# Fitting a nanobody to the β-strands of eL20

How does a protein grip a surface made mostly of β-strands? Such a site mixes backbone groups that need hydrogen-bond partners, nonpolar side chains that favor burial, and charges that are costly to take out of water. This is the problem posed by eL20, an archaeal protein of the large ribosomal subunit.

Target sequence: MSQVKRFRISGEIRKRGENLPFLKEFNAVKSDDAVENLYADLGSRHKARRFEIRVQKVEEVSMGGEQA

Starting nanobody: EVQLLESGGGEVQPGGSLRLSCAASGFTSSFAMSSWYRQAPGKQREWVSTIIDSGITFYAESVKGRFTISRDNAKNTLYLQMSSLRAEDTAVYYCAKTTKEETYVREEMYEYWGQGTLVTVKP

All structures here are computed, not measured, and each substitution's effect is inferred from a predicted interface score.

At the start, the binder's CDR3 loop makes backbone hydrogen bonds with target Pro21 and Leu23, while CDR2 reaches across neighboring strands. Each round makes one substitution in the template, the best nanobody so far.

## The CDR2 and CDR3 contacts

Round 1. What does leucine in place of Ile56, in CDR2, do?

Prediction: The score is about the same, and the template stays. Isoleucine rests against target Lys57, whereas leucine only grazes target Ser10 and Gln56, and binder Tyr104 gains a hydrogen bond to target Lys24. The exact branching here appears to matter little.

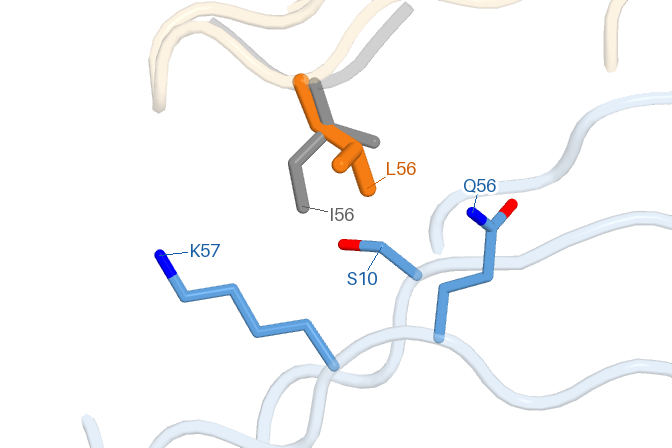
Leucine (orange) in place of Ile56 (gray), with target Ser10, Gln56 and Lys57 in blue. The close-ups each come from a single predicted structure, whose polar contacts are dashed; the discussion ignores those that don't recur across predictions.

Round 2. How about tyrosine in place of Phe58, also in CDR2?

Prediction: Modelled binding hardly changes, so phenylalanine remains. Both rings cover target Gly11, Glu12, Pro21 and Gln56, and tyrosine adds a hydrogen bond to the Gly11 backbone. Elsewhere, binder Tyr104 gains one to target His46, but binder Glu102 loses its salt bridge to target Lys24. The gains and the loss may cancel.

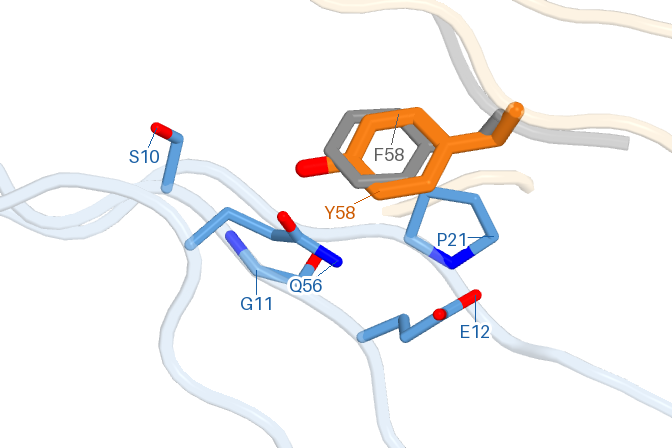
Tyrosine in place of Phe58, with target Gly11, Glu12, Pro21 and Gln56.

Round 3. In CDR3, what follows from isoleucine in place of Val105?

Prediction: The two are roughly level by the score, and valine stays. Each lies against target Pro21 and shares a backbone hydrogen bond with it, so this template seems to have room for the extra carbon.

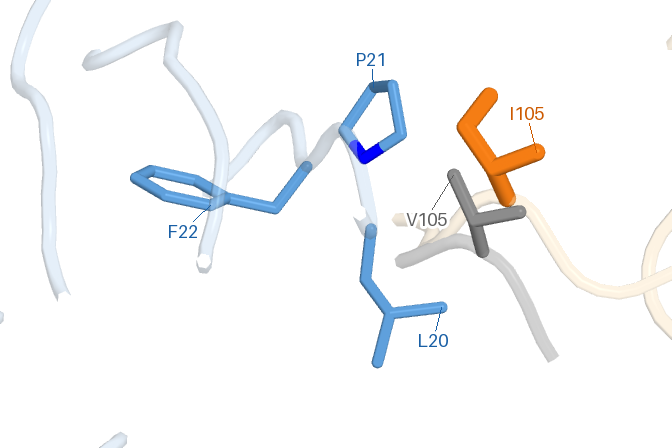
Isoleucine in place of Val105, with target Leu20, Pro21 and Phe22.

Round 4. And proline in place of Glu102, in the same loop?

Prediction: Binding is expected to weaken, and glutamate is retained. It forms salt bridges with target Arg6 and Lys24, which proline cannot do, and proline also restricts the backbone. Either could matter, but the variant has no reliable modelled position to inspect.

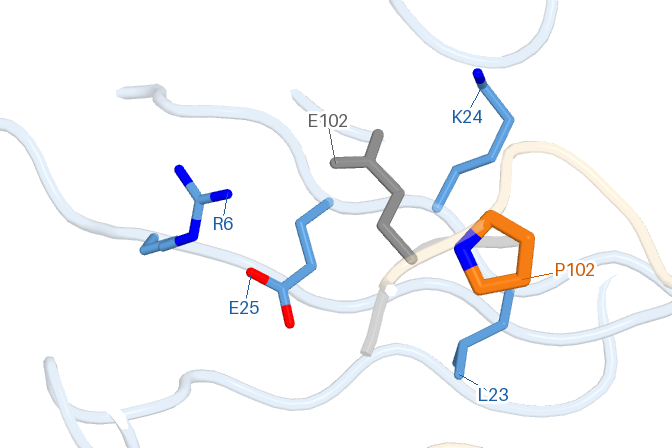
Proline in place of Glu102, with target Arg6, Lys24 and Glu25.

Round 5. Back in CDR2, what about glutamine in place of Ile56?

Prediction: The score barely moves, leaving the template as it is. The glutamine still lies against target Lys57 and adds hydrogen bonds to target Ser10 and Gln56. These may only repay the cost of removing its amide from water.

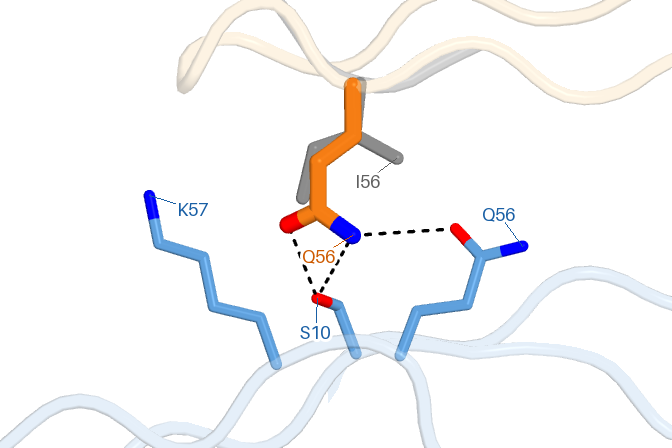
Glutamine in place of binder Ile56, with target Ser10, Gln56 and Lys57.

## Around target Leu20, Leu23 and Arg8

Round 6. What happens with asparagine in place of Tyr104, in CDR3?

Prediction: The modelled interface improves, and this becomes the template. Tyrosine contacts target Phe22, Lys24 and His46, whereas asparagine settles against target Leu20 and Phe22. The gain comes although binder Glu102 loses its salt bridge to target Lys24. Perhaps the smaller residue lets the loop sit more comfortably along the strand.

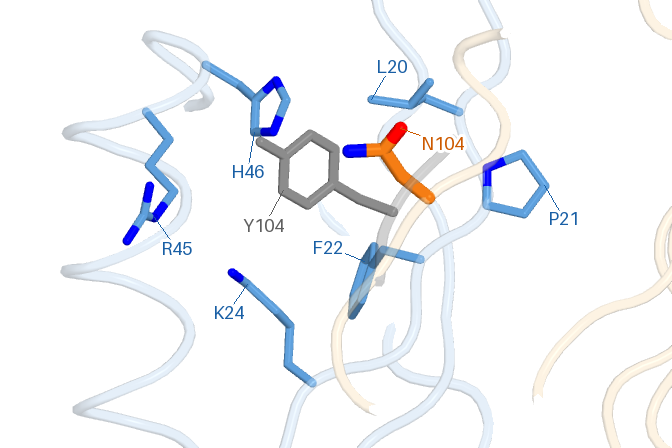
Asparagine in place of Tyr104, with target Leu20, Phe22, Lys24 and His46.

Round 7. How does CDR1 respond to phenylalanine in place of Ala32?

Prediction: The variant is far inferior by the score and is dropped. Alanine just brushes target Arg8 and Leu23. A large ring may not fit there, though the resulting complex is too uncertain to show a clash.

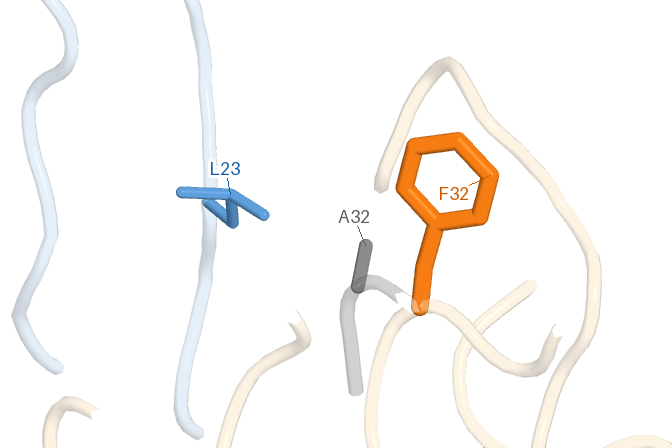
Phenylalanine in place of Ala32, with target Leu23.

Round 8. What would you expect from leucine in place of Asp53, in CDR2?

Prediction: Binding is predicted to weaken sharply, so aspartate stays. Its carboxylate pairs with target Arg8, while the leucine variant cannot be placed with confidence. Since leucine has a similar shape but no charge, the missing salt bridge is a likely cause.

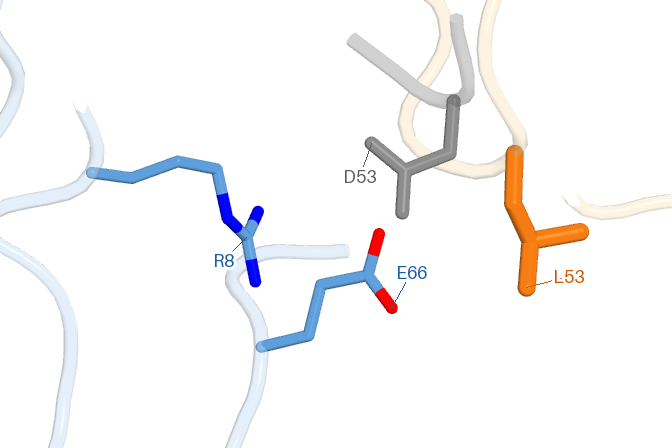
Leucine in place of Asp53, with target Arg8 and Glu66.

Round 9. What of methionine in place of Val105, in CDR3?

Prediction: The modelled interface deteriorates severely, and the template stands. Valine now fits against target Leu20 as well as Pro21, keeping its backbone hydrogen bond. Methionine yields no trustworthy arrangement, possibly because its length crowds that pairing.

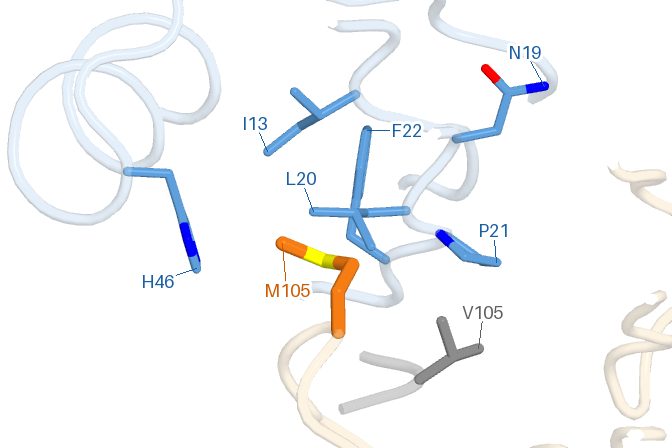
Methionine in place of Val105, with target Asn19, Leu20, Pro21 and Phe22.

Round 10. How does proline in place of Ala32 fare in CDR1?

Prediction: It is inferior by the score and is set aside. Like alanine, proline only skims target Arg8 and Leu23, but binder Asn104 and Arg106 both lose contact with target Leu20. This suggests an indirect effect passed from CDR1 to CDR3.

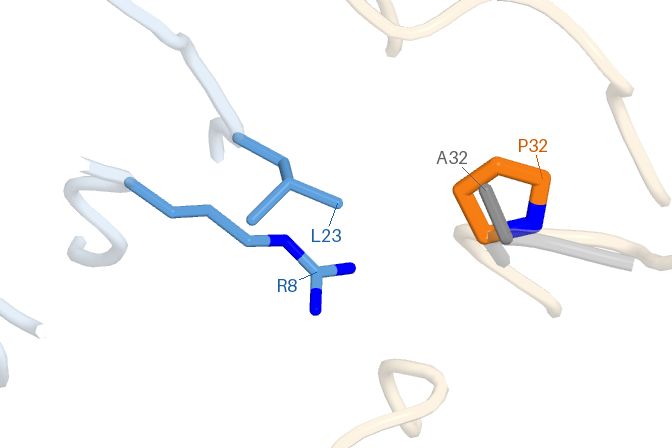
Proline in place of Ala32, with target Arg8 and Leu23.

## CDR3 beside target Pro21

Round 11. What does serine in place of Asn104 bring?

Prediction: Computed binding weakens greatly, and asparagine is kept. With serine the binding geometry is uncertain, and its side chain may be too short to reach target Leu20 and Phe22 as asparagine does. Small size alone therefore cannot explain asparagine's advantage over tyrosine.

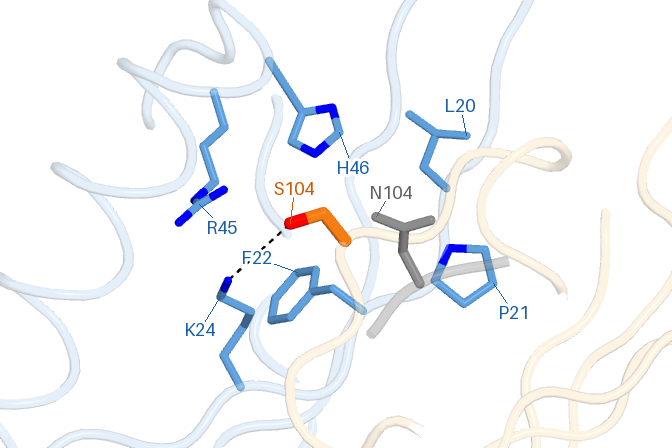
Serine in place of Asn104, with target Leu20, Phe22, Lys24 and His46.

Round 12. What does isoleucine in place of Val105 do in the present template?

Prediction: This time it is far inferior by the score, so valine remains. No dependable structure replaces valine's fit against target Leu20 and Pro21. The template differs from that of round 3 only by Asn104, which may seat the loop with less room to spare. A substitution's effect can depend on its neighbors.

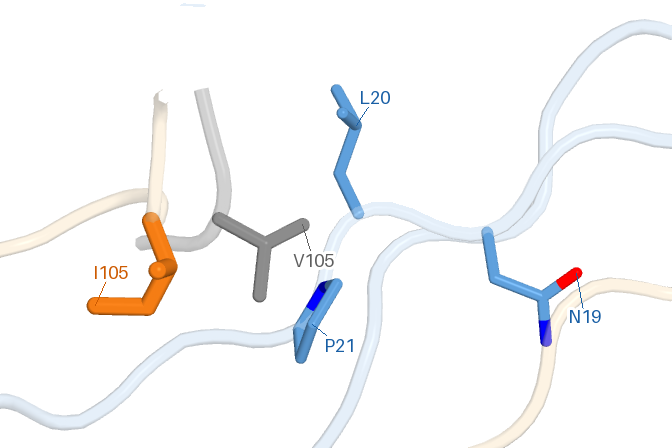
Isoleucine in place of Val105, with target Asn19, Leu20 and Pro21.

Round 13. And alanine in place of Val105?

Prediction: Alanine is predicted to strengthen binding and enters the template. It gives up target Leu20 but keeps both the packing and the backbone hydrogen bond with target Pro21, which binder Thr50 now touches too. A methyl group plausibly allows a closer approach, consistent with the results for larger residues beside Asn104.

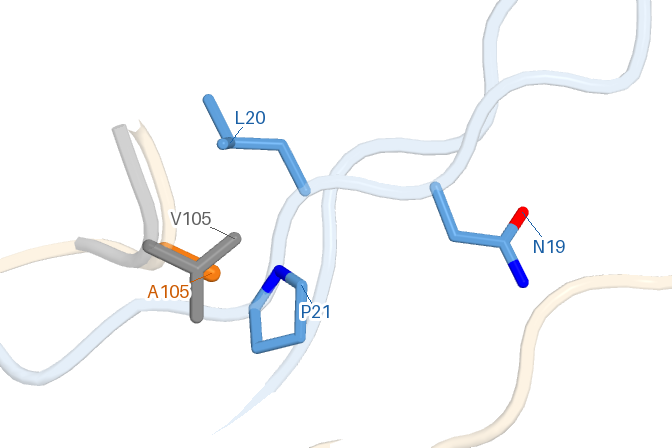
Alanine in place of Val105, with target Asn19, Leu20 and Pro21.

## The wider CDR3 loop and the CDR2 face

Round 14. What comes of arginine in place of Lys100, in CDR3?

Prediction: The score is essentially unchanged, and lysine stays. Both residues are positively charged, and neither makes lasting contact with the target.

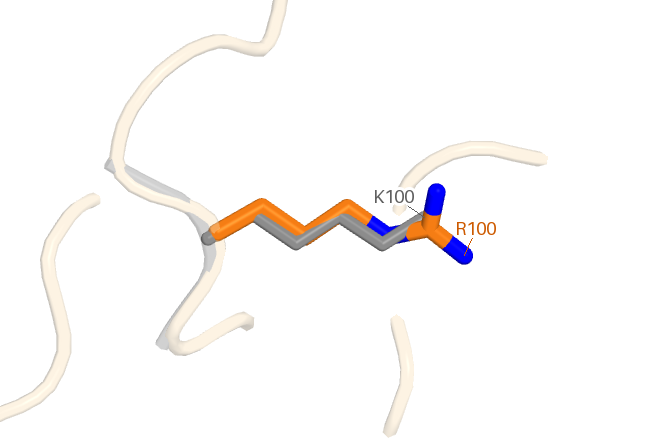
Arginine in place of Lys100, with no target residue near enough to draw.

Round 15. How about isoleucine in place of Phe58, in CDR2?

Prediction: The modelled interface deteriorates steeply, so phenylalanine is retained. Its ring lies over target Gly11, Glu12 and Pro21, whereas the isoleucine variant finds no convincing placement. Glycine leaves an opening that a flat ring can cover, which could explain why tyrosine is tolerated and isoleucine is not.

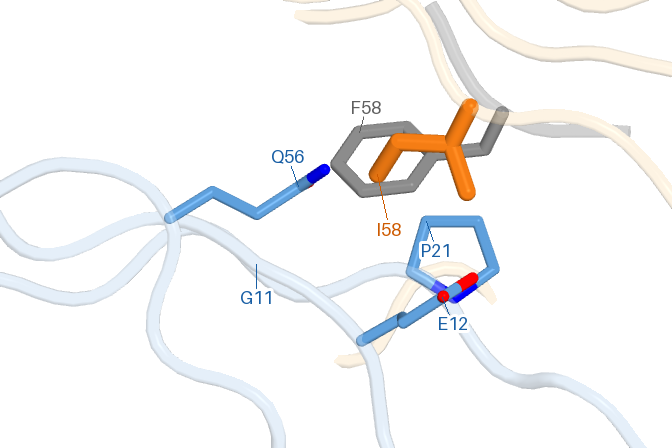
Isoleucine in place of Phe58, with target Gly11, Glu12, Pro21 and Gln56.

Round 16. What is the effect of phenylalanine in place of Tyr110, in CDR3?

Prediction: The variant is superior by the score and becomes the template. Neither residue consistently touches the target, so the contacts do not explain why removing the hydroxyl helps.

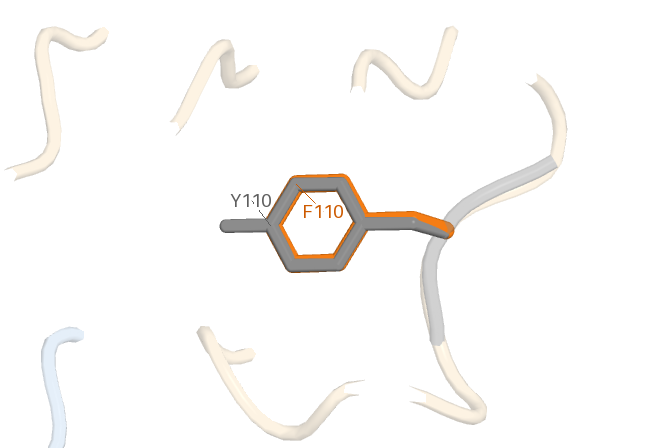
Phenylalanine in place of Tyr110, with no target residue near enough to draw.

Round 17. What about valine in place of Thr103, also in CDR3?

Prediction: Binding is expected to weaken, and threonine stays. Both residues rest on target Leu23 and share a backbone hydrogen bond with it, leaving the difference unexplained. Threonine's hydroxyl might help shape the loop.

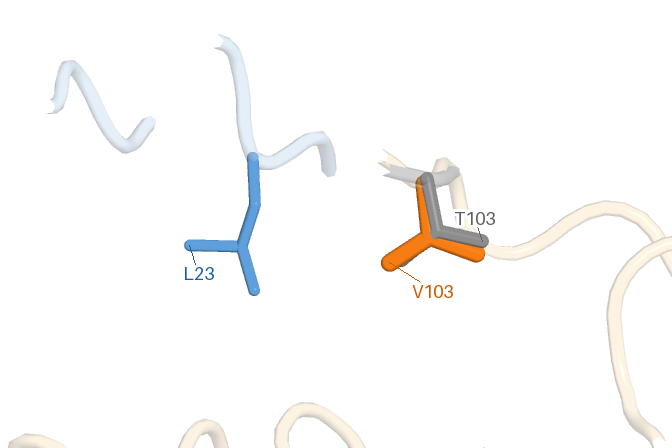
Valine in place of Thr103, with target Leu23.

## The whole interface

The best design carries asparagine in place of Tyr104, alanine in place of Val105 and phenylalanine in place of Tyr110. It is far superior to the start by the score, and its interface is confidently predicted.

Its sequence: EVQLLESGGGEVQPGGSLRLSCAASGFTSSFAMSSWYRQAPGKQREWVSTIIDSGITFYAESVKGRFTISRDNAKNTLYLQMSSLRAEDTAVYYCAKTTKEETNAREEMFEYWGQGTLVTVKP

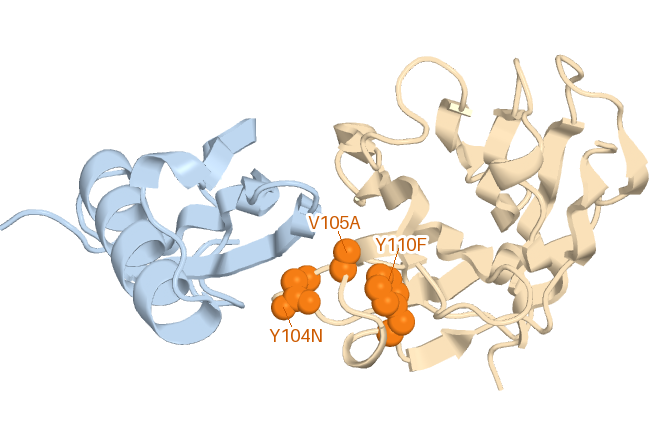
The final complex, with the target pale blue, the binder pale orange and the side chains that differ from the start as orange spheres.

What, then, does eL20 want from a binder? The predictions favor a CDR3 whose backbone pairs with target Pro21 and Leu23, with threonine at binder position 103, asparagine at 104 and a small alanine at 105. They favor acidic residues at binder positions 53 and 102, facing target Arg8 and Arg6, and an aromatic ring at 58 over target Gly11. Phenylalanine is preferred at binder position 110, while 56 and 100 tolerate the alternatives tried.

They disfavor removing those acids or that ring, putting phenylalanine or proline at binder position 32, valine at 103 or serine at 104, and enlarging residue 105 once Asn104 is present.